# Designing an antibody Fv against thioredoxin

The target is thioredoxin from Eubacteriales: MVKEILSGQFEREVLGAAKPVVADFWAPWCGYCRRMAPMFDRLEQQYGDKIDFVKINVDEHGDVAQRYNVDTIPRLVLFVGGEERSQASNPASQAEAEDWLKANGVL

The starting Fv, numbered sequentially along each chain: VH: QVQLQQPGAELVKPGASVKLSCKASGYDFEMTSMNWVKQRPGQGLEWIGNIDIYFDEINYNEKFKRKATLTVDTSSSTAYMQLSSLTSDDSAVYYCVRISLVFKYLRYWGQGTLVTVSA VL: DIVMTQAAPSVSVTPGESVSISCRSSKSLLDSKGNNYLYWFLQRPGQSPQLLIYRASNRASGVPDRFSGSGSGTAFTLRISRVEAEDVGVYYCLQLIETPYTFGAGTKLELK

Co-folded model of the target and the binder:
């Protein structure tokens, strides 16, 4: 199950994670985010043993979204060893997201 | 990299119309609002209106409601503003400005189009 | 329409010193979540406006920490410490709480 990052959890759960983390930056008012959610759930079900999959509500985590220049959503951000490695804006398919993860060395 | 490309200048005659363009690249065009701002020489900034592309909502400053018409072409990622019935008061620089729906963040401005209305 | 008032049309400052620029709104810019939709820009001659501060107190990417914003509701201040020559230009405030979005008239920063 994809974990929602709550207040105060970003540093420990994302930057302090042992595995690579893919964060879905989203908001309740975002229709494209709603359409991407099933694909993100499938990624977690398939690769959750290798990669932590989390979601970050930008209405509640504006400081995090600002820190990583997430000014459009949905957006996937890959963190490895506490550092941002790459971003993928509104991937069109699960295959596109998987290709992005492979290109960044985590699949 | 986010870029908003505008033509540098337009020379037009009084009473004519002009259609200004703002071509966007480097982001998901449909997930933002495109805003237009007027600045007459040596004067301040006025917001003309916007189009929230995802929600298909258009808002006009009442002052410009009969002057400006905002449209978008999503296939080319281009926003347009048509100015009608031009007078010398319309001589100004016109900026397009992307406003993010996340935070209402507006770091990205076009370089502006100078419209000169002269006989 | 919300009226944005920058009472000082200009300020003069000695390089290296600090200056504050004020902006007041005719209506509260605070939303129900505690965010103030007040923005500060610098426009240098011949350039597009450059965002300095968003939502009253947040520095935009690449803006030096000698720029800071404060205030809430209807009264806001931009503070510039250790003023440098490149800080010369016109400073505008802008509200984004409701349409039509409205700017202050601007405050020109000049060096003594």
């Amino acid at each position: 199950m994809v974990k929602e990052i709550l207040s105060g959890q970003f540093e420990r759960e994302v930057l302090g994670a042992a595995k690579p983390v893919v964060a879905d930056f989203w908001a309740p008012w975002c229709g494209y985010c709603r359409r991407m959610a099933p694909m993100f759930d499938r990624l977690e079900q398939q690769y959750g043993d290798k990669i932590d999959f989390v979601k970050i509500n930008v209405d509640e985590h504006g400081d995090v979204a600002q820190r990583y220049n997430v000014d459009t959503i949905p957006r996937l951000v890959l963190f490895v060893g506490g550092e941002e490695r790459s971003q993928a804006s509104n991937p069109a398919s699960q295959a596109e997201a998987e290709d992005w993860l492979k290109a960044n060395g985590v699949l | 990299q986010v870029q908003l490309q505008q033509p540098g200048a337009e020379l037009v005659k009084p009473g004519a119309s002009v259609k200004l363009s703002c071509k966007a690249s480097g982001y998901d065009f449909e997930m933002t609002s495109m805003n237009w701002v007027k600045q007459r020489p040596g004067q301040g900034l006025e917001w003309i209106g916007n189009i929230d592309i995802y929600f298909d909502e258009i808002n006009y400053n009442e002052k410009f409601k009969r002057k400006a018409t905002l449209t978008v072409d999503t296939s080319s990622s281009t926003a347009y503003m048509q100015l009608s019935s031009l007078t010398s008061d319309d001589s100004a620089v016109y900026y397009c400005v992307r406003i993010s729906l996340v935070f209402k963040y507006l770091r990205y401005w076009g370089q502006g189009t100078l419209v000169t209305v002269s006989a | 329409d919300i009226v944005m008032t920058q009472a000082a049309p200009s300020v003069s400052v000695t390089p290296g010193e600090s200056v504050s620029i004020s902006c007041r709104s005719s209506k509260s810019l605070l939303d129900s979540k505690g965010n103030n939709y007040l923005y500060w820009f610098l426009q240098r001659p011949g350039q597009s406006p450059q965002l300095l501060i968003y939502r009253a107190s947040n520095r935009a990417s690449g803006v030096p920490d000698r720029f800071s914003g404060s205030g809430s509701g209807t009264a806001f201040t931009l503070r510039i410490s250790r003023v440098e020559a490149e800080d010369v230009g016109v400073y505008y405030c802008l509200q984004l709480i409701e349409t039509p979005y409205t700017f202050g008239a601007g405050t020109k920063l000049e060096l003594k």

All structures and binding outcomes here are computed predictions rather than measurements.

## CDR-H2 and target Trp29

The starting Fv cannot be placed reliably on the target, so its contacts are unknown. Is predicted binding weaker or stronger with VH Tyr54→Pro/VL Ser61→Lys?

Stronger, and this candidate becomes the current lead. VH Pro54 rests against target Trp29, while VL Lys61 makes no lasting contact. Proline may stiffen CDR-H2 and offer the indole a compact nonpolar surface, though neither mutation is tested alone.

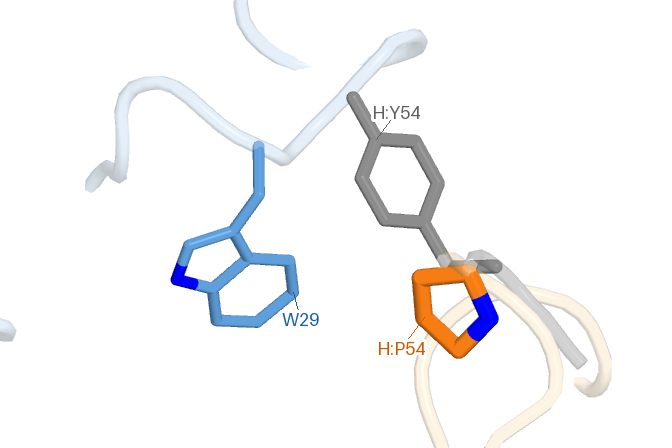
VH Tyr54→Pro by target Trp29, with the old binder overlaid on the new pose (old side chain gray, new orange, target blue). Each close-up shows one of several predicted models, with close polar atoms joined by dashes; the text follows the consensus of the predictions, so the two can differ.

VH Phe55 also lies against target Trp29. Does VH Phe55→Tyr reduce predicted affinity?

Yes, it seems to decrease, and the binding mode becomes uncertain. The added hydroxyl may be awkward to accommodate in a nonpolar contact.

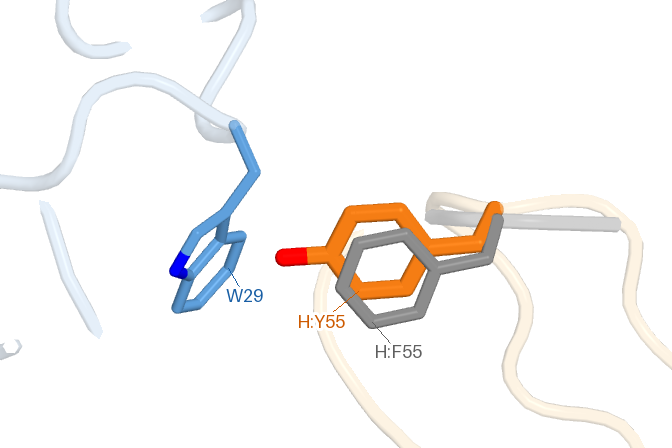
VH Phe55→Tyr near target Trp29, overlaid on the earlier pose.

VH Pro54 touches target Trp29, and VH Phe103 in CDR-H3 covers target Ala65, Gln66, Asn69, Val70 and Asp71. What happens with VH Pro54→Trp/VH Phe103→Leu?

Predicted binding gets weaker, with no dependable pose. One site gains bulk and the other loses an aromatic ring, and either could be responsible.

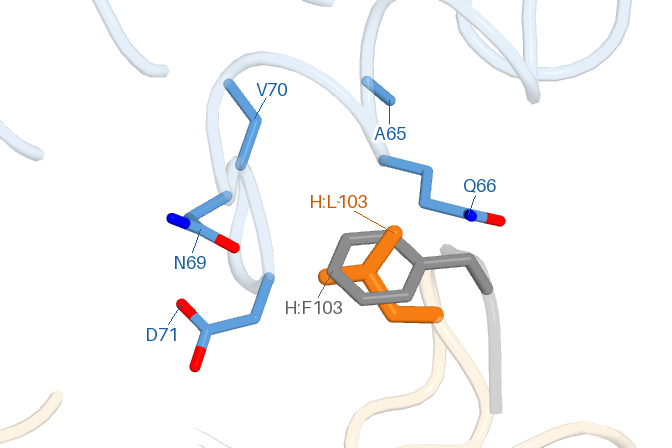
VH Phe103→Leu beside target Ala65, Gln66 and Asp71.

VL Lys61 has no persistent target contact, unlike VH Pro54 on target Trp29. Weaker or stronger: the model with VH Pro54→Trp/VL Lys61→Asn?

Much weaker, and its placement is unclear. The tryptophan is the likelier cause, since it alters a direct contact.

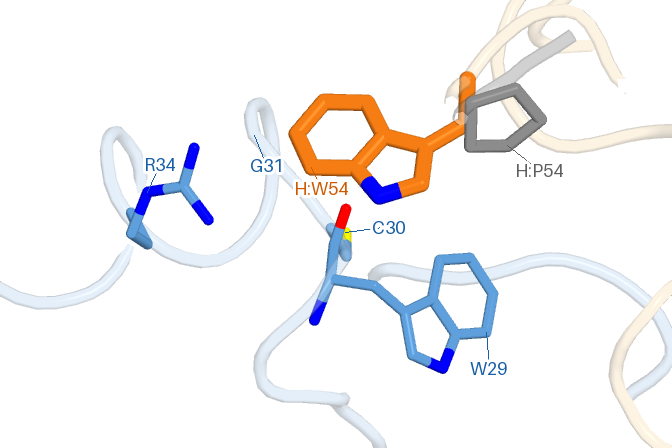
VH Pro54→Trp near target Trp29 and Gly31, overlaid on the earlier pose.

VL Ile97 in CDR-L3 also lacks a stable contact. Does VH Pro54→Trp/VL Ile97→Val lower computed affinity?

Yes, sharply, and no trustworthy pose emerges. Removing one methyl group from VL is a modest change, so suspicion again falls on the bulky ring beside target Trp29.

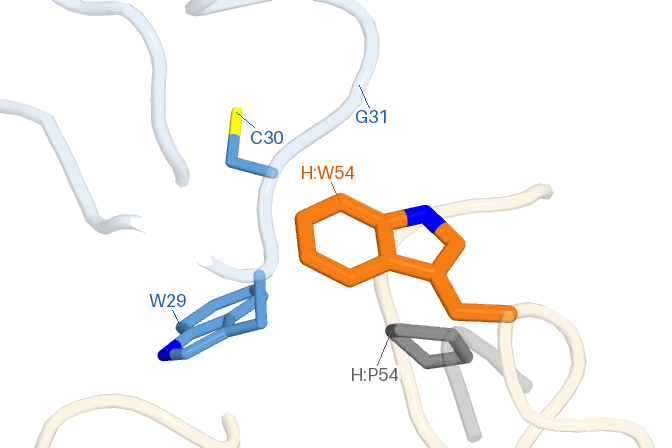
VH Pro54→Trp near target Trp29, Cys30 and Gly31, overlaid on the earlier pose.

## CDR-H1, CDR-H3 and the region around target Asp71

VH Thr32 grazes target Thr72. VH Ser100 sits against target Asp71 and hydrogen-bonds to its backbone. What happens with VH Thr32→Ser/VH Ser100→Thr?

Modelled binding gets much weaker, and the pose is unresolved. Both hydroxyls remain, but threonine's extra methyl could crowd the backbone hydrogen bond. The CDR-H1 mutation may also contribute.

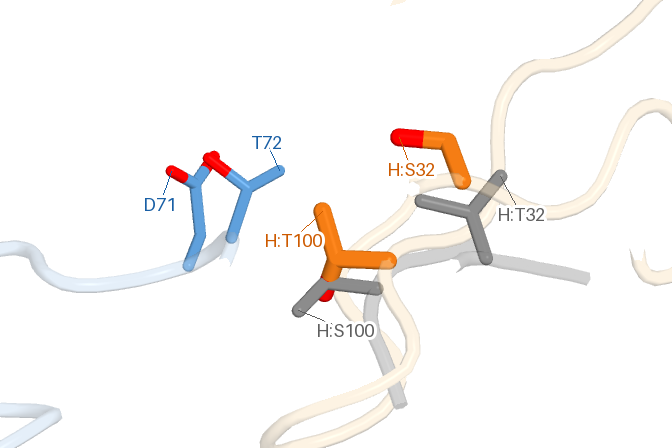
VH Thr32→Ser/VH Ser100→Thr beside target Asp71 and Thr72.

VH Asp28 contacts target Tyr32 and Asn90, hydrogen-bonding to the latter, while VH Pro54 meets target Trp29. Is VH Asp28→Pro/VH Pro54→Trp predicted to bind more weakly or more strongly?

Far more weakly, with no reliable placement. Proline cannot make aspartate's side-chain hydrogen bond, but the accompanying tryptophan prevents any verdict on VH Pro28.

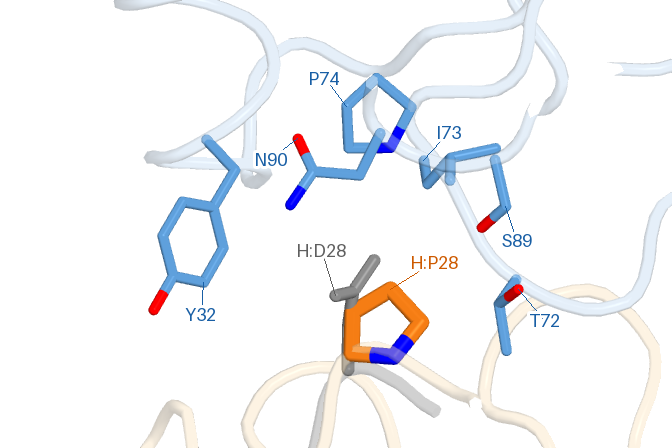
VH Asp28→Pro near target Tyr32, Thr72 and Asn90.

VH Phe103 spans the target surface from Ala65 to Asp71. Does VH Phe103→Leu alone reduce expected affinity?

Yes, it seems to fall, and the pose becomes doubtful. Leucine is also hydrophobic, which suggests that the broad, flat shape of the ring matters here.

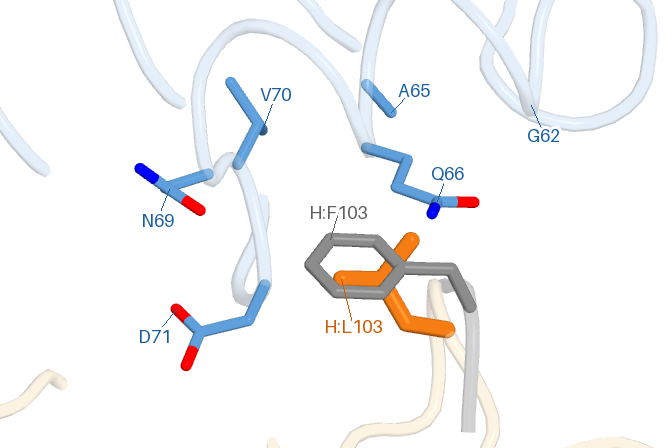
VH Phe103→Leu beside target Ala65, Gln66, Asn69, Val70 and Asp71.

VH Val102 nestles against target Val58, Asp71 and Ile73, and VL Lys33 hydrogen-bonds to the backbone of target Asp59. What happens with VH Val102→His/VL Lys33→Arg?

Predicted binding weakens greatly, leaving no clear pose. A larger, polar histidine plausibly fits poorly between aliphatic side chains. Arginine keeps the positive charge but changes the hydrogen-bond geometry, so it may share the blame.

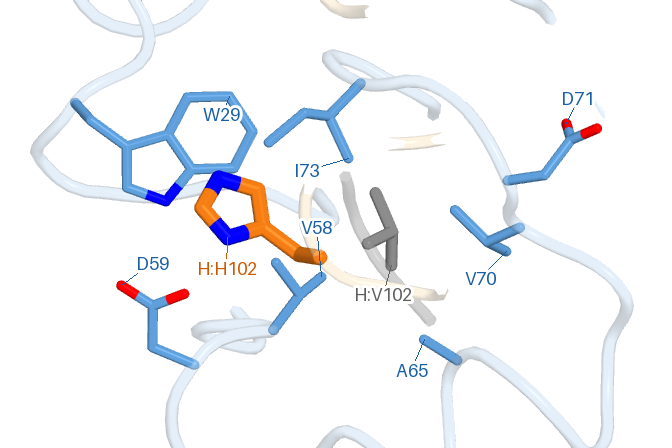
VH Val102→His near target Val58, Asp71 and Ile73, overlaid on the earlier pose.

VH Asp28 touches target Tyr32 and Asn90, and VH Phe103 covers the patch around target Gln66. Weaker or stronger: the model with VH Asp28→Gly/VH Phe103→Tyr?

Stronger, and both mutations enter the current lead. VH Tyr103 keeps a ring on target Ala65, Gln66, Val70 and Asp71. VH Gly28 has no consistent contact, but VH Tyr27, Glu30 and Met31 now reach target Asn90, Tyr32 and Trp29, respectively. The salt bridge from VH Arg98 to target Asp71 is lost. Glycine may let CDR-H1 settle differently, although the credit cannot be divided between the mutations.

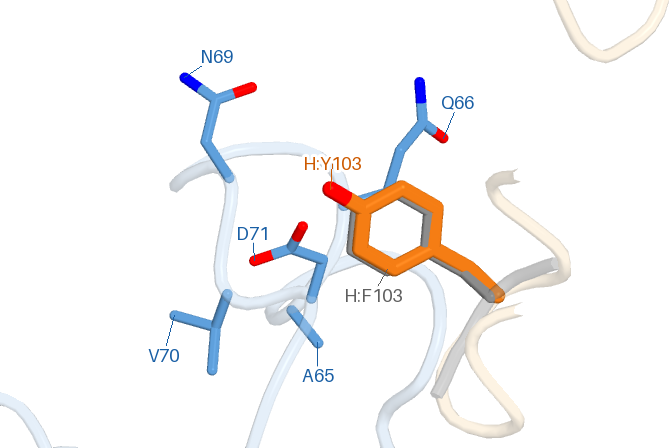
VH Phe103→Tyr beside target Ala65, Gln66, Val70 and Asp71.

## The target stretch from Trp29 to Tyr32

In the current lead, VH Pro54 still leans on target Trp29. Does VH Pro54→Trp by itself reduce computed affinity?

Yes, steeply, and the Fv has no well-defined position. Tryptophan alone is thus enough to cause a large predicted loss. Since proline also outperformed the original tyrosine, albeit with a second mutation, this site probably suits a small, rigid residue.

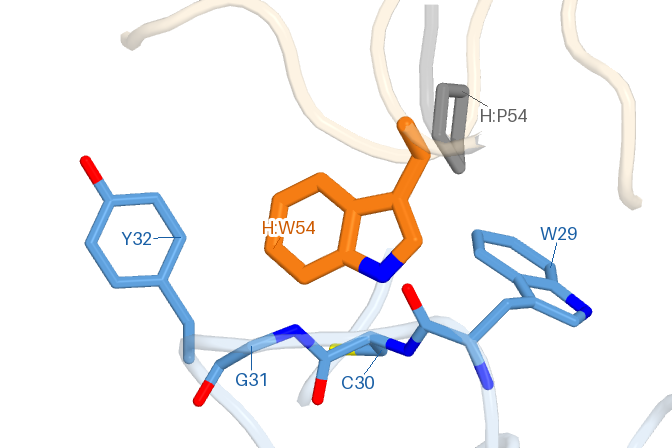
VH Pro54→Trp near target Trp29 through Tyr32, overlaid on the earlier pose.

VH Gly28 has no regular partner on the target. What happens with VH Gly28→Pro?

Predicted binding improves, making this the current lead. VH Pro28 presses against target Tyr32 and Thr72, and the salt bridge between VH Arg98 and target Asp71 returns, while VH Tyr27 leaves target Asn90. Proline probably supplies nonpolar surface and restrains the loop. The earlier loss with VH Pro28 therefore likely came from the tryptophan paired with it.

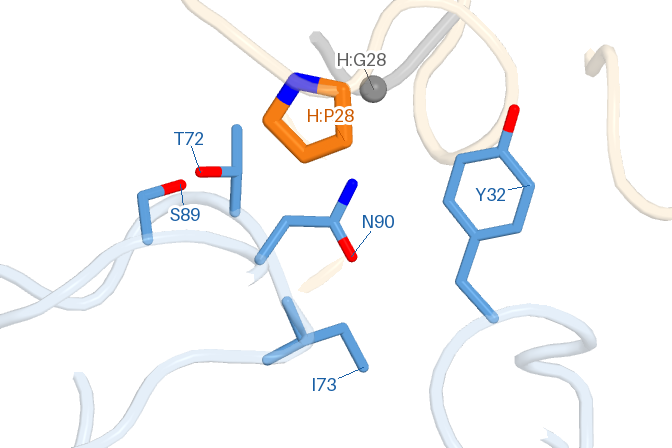
VH Gly28→Pro near target Tyr32 and Thr72.

With CDR-H1 altered, VH Pro54 remains against target Trp29. Is predicted binding now weaker or stronger with VH Pro54→Trp?

Much weaker. This time a pose is available: VH Trp54 hydrogen-bonds to the backbone of target Trp29 and lies against target Gly31. The new bond evidently does not compensate, perhaps because the loop loses proline's rigidity and close fit.

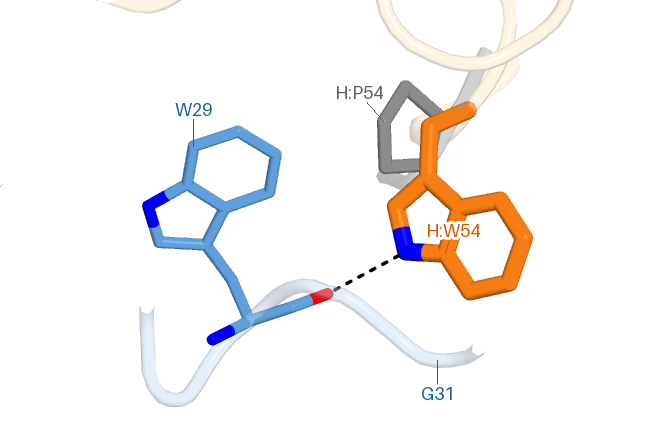
VH Pro54→Trp beside target Trp29 and Gly31.

## CDR-H3 and the target helix at Gln66

VH Leu101 contacts target Trp29, and VH Tyr103 now rests on target Ala65, Gln66 and Asp71. Does VH Leu101→Ile/VH Tyr103→Asn reduce modelled affinity?

Yes, greatly. VH Ile101 still touches target Trp29. VH Asn103 stays by target Gln66 and Asp71 and hydrogen-bonds to the backbone of target Val70, but loses target Ala65. The VL contacts around target Gln66 also rearrange. Loss of the aromatic ring is a plausible cause, though isoleucine's different branching could matter too.

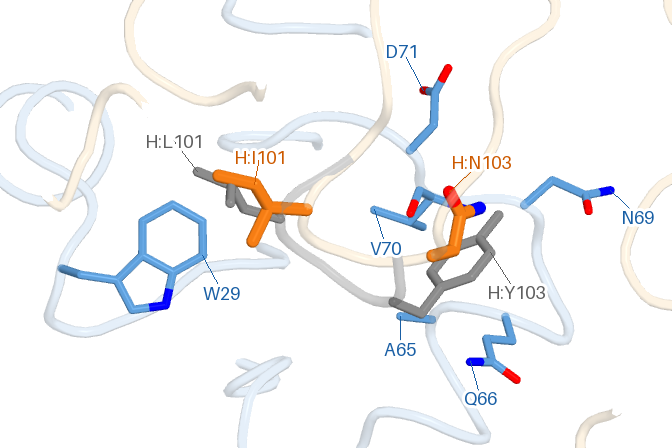
VH Leu101→Ile/VH Tyr103→Asn near target Trp29, Gln66, Val70 and Asp71.

VH Pro54 sits on target Trp29, and VH Tyr103 on target Ala65, Gln66 and Asp71. What happens with VH Pro54→Trp/VH Tyr103→Leu?

Expected binding gets much weaker. VH Trp54 touches target Trp29 and Gly31 and makes the same backbone hydrogen bond, while VH Leu103 keeps tyrosine's partners and adds target Val70. These contacts do not explain the loss, but each residue has already fared poorly when introduced alone.

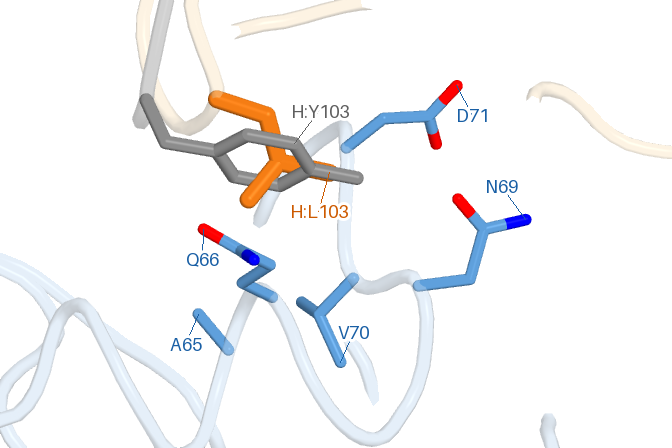
VH Tyr103→Leu beside target Ala65, Gln66, Val70 and Asp71.

## What this thioredoxin surface favors

The best design carries VH Asp28→Pro/VH Tyr54→Pro/VH Phe103→Tyr/VL Ser61→Lys. Its predicted binding is far better than that of the starting Fv, and its interface is modelled with moderate confidence.

Its sequence is: VH: QVQLQQPGAELVKPGASVKLSCKASGYPFEMTSMNWVKQRPGQGLEWIGNIDIPFDEINYNEKFKRKATLTVDTSSSTAYMQLSSLTSDDSAVYYCVRISLVYKYLRYWGQGTLVTVSA VL: DIVMTQAAPSVSVTPGESVSISCRSSKSLLDSKGNNYLYWFLQRPGQSPQLLIYRASNRAKGVPDRFSGSGSGTAFTLRISRVEAEDVGVYYCLQLIETPYTFGAGTKLELK

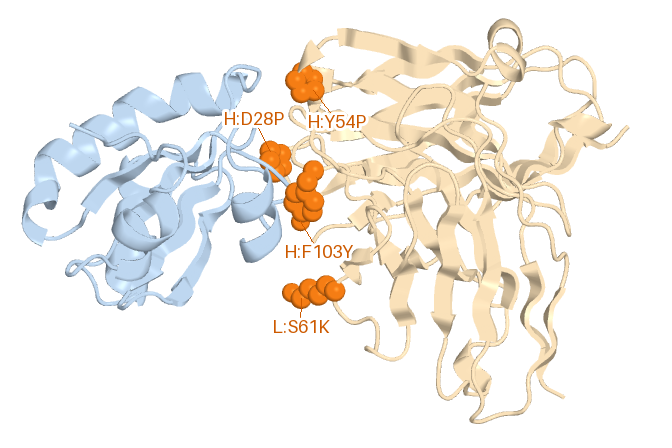
The final complex, with the target pale blue, the binder pale orange and side chains that differ from the start as orange spheres.

Around target Trp29, the predictions favor nonpolar packing from VH Pro54, Phe55 and Leu101. Against target Tyr32 and Thr72, they prefer proline to glycine at VH 28, supported by neighboring CDR-H1 residues. Over target Ala65 and Gln66, they favor an aromatic ring at VH 103, although tyrosine is never compared with phenylalanine in isolation.

The modelled interface also uses a small aliphatic VH Val102 against target Val58 and Ile73. At target Asp71, VH Ser100 bonds to the backbone and VH Arg98 supplies a complementary charge. VL Tyr54, Arg55 and Asn58 hydrogen-bond to target Gln66, and VL Lys33 to the backbone of target Asp59. None of these is tested alone.

The predictions argue most clearly against tryptophan at VH 54, and also against tyrosine at VH 55 and leucine at VH 103. Paired mutations give more tentative grounds to avoid threonine at VH 100, histidine at VH 102 and asparagine at VH 103.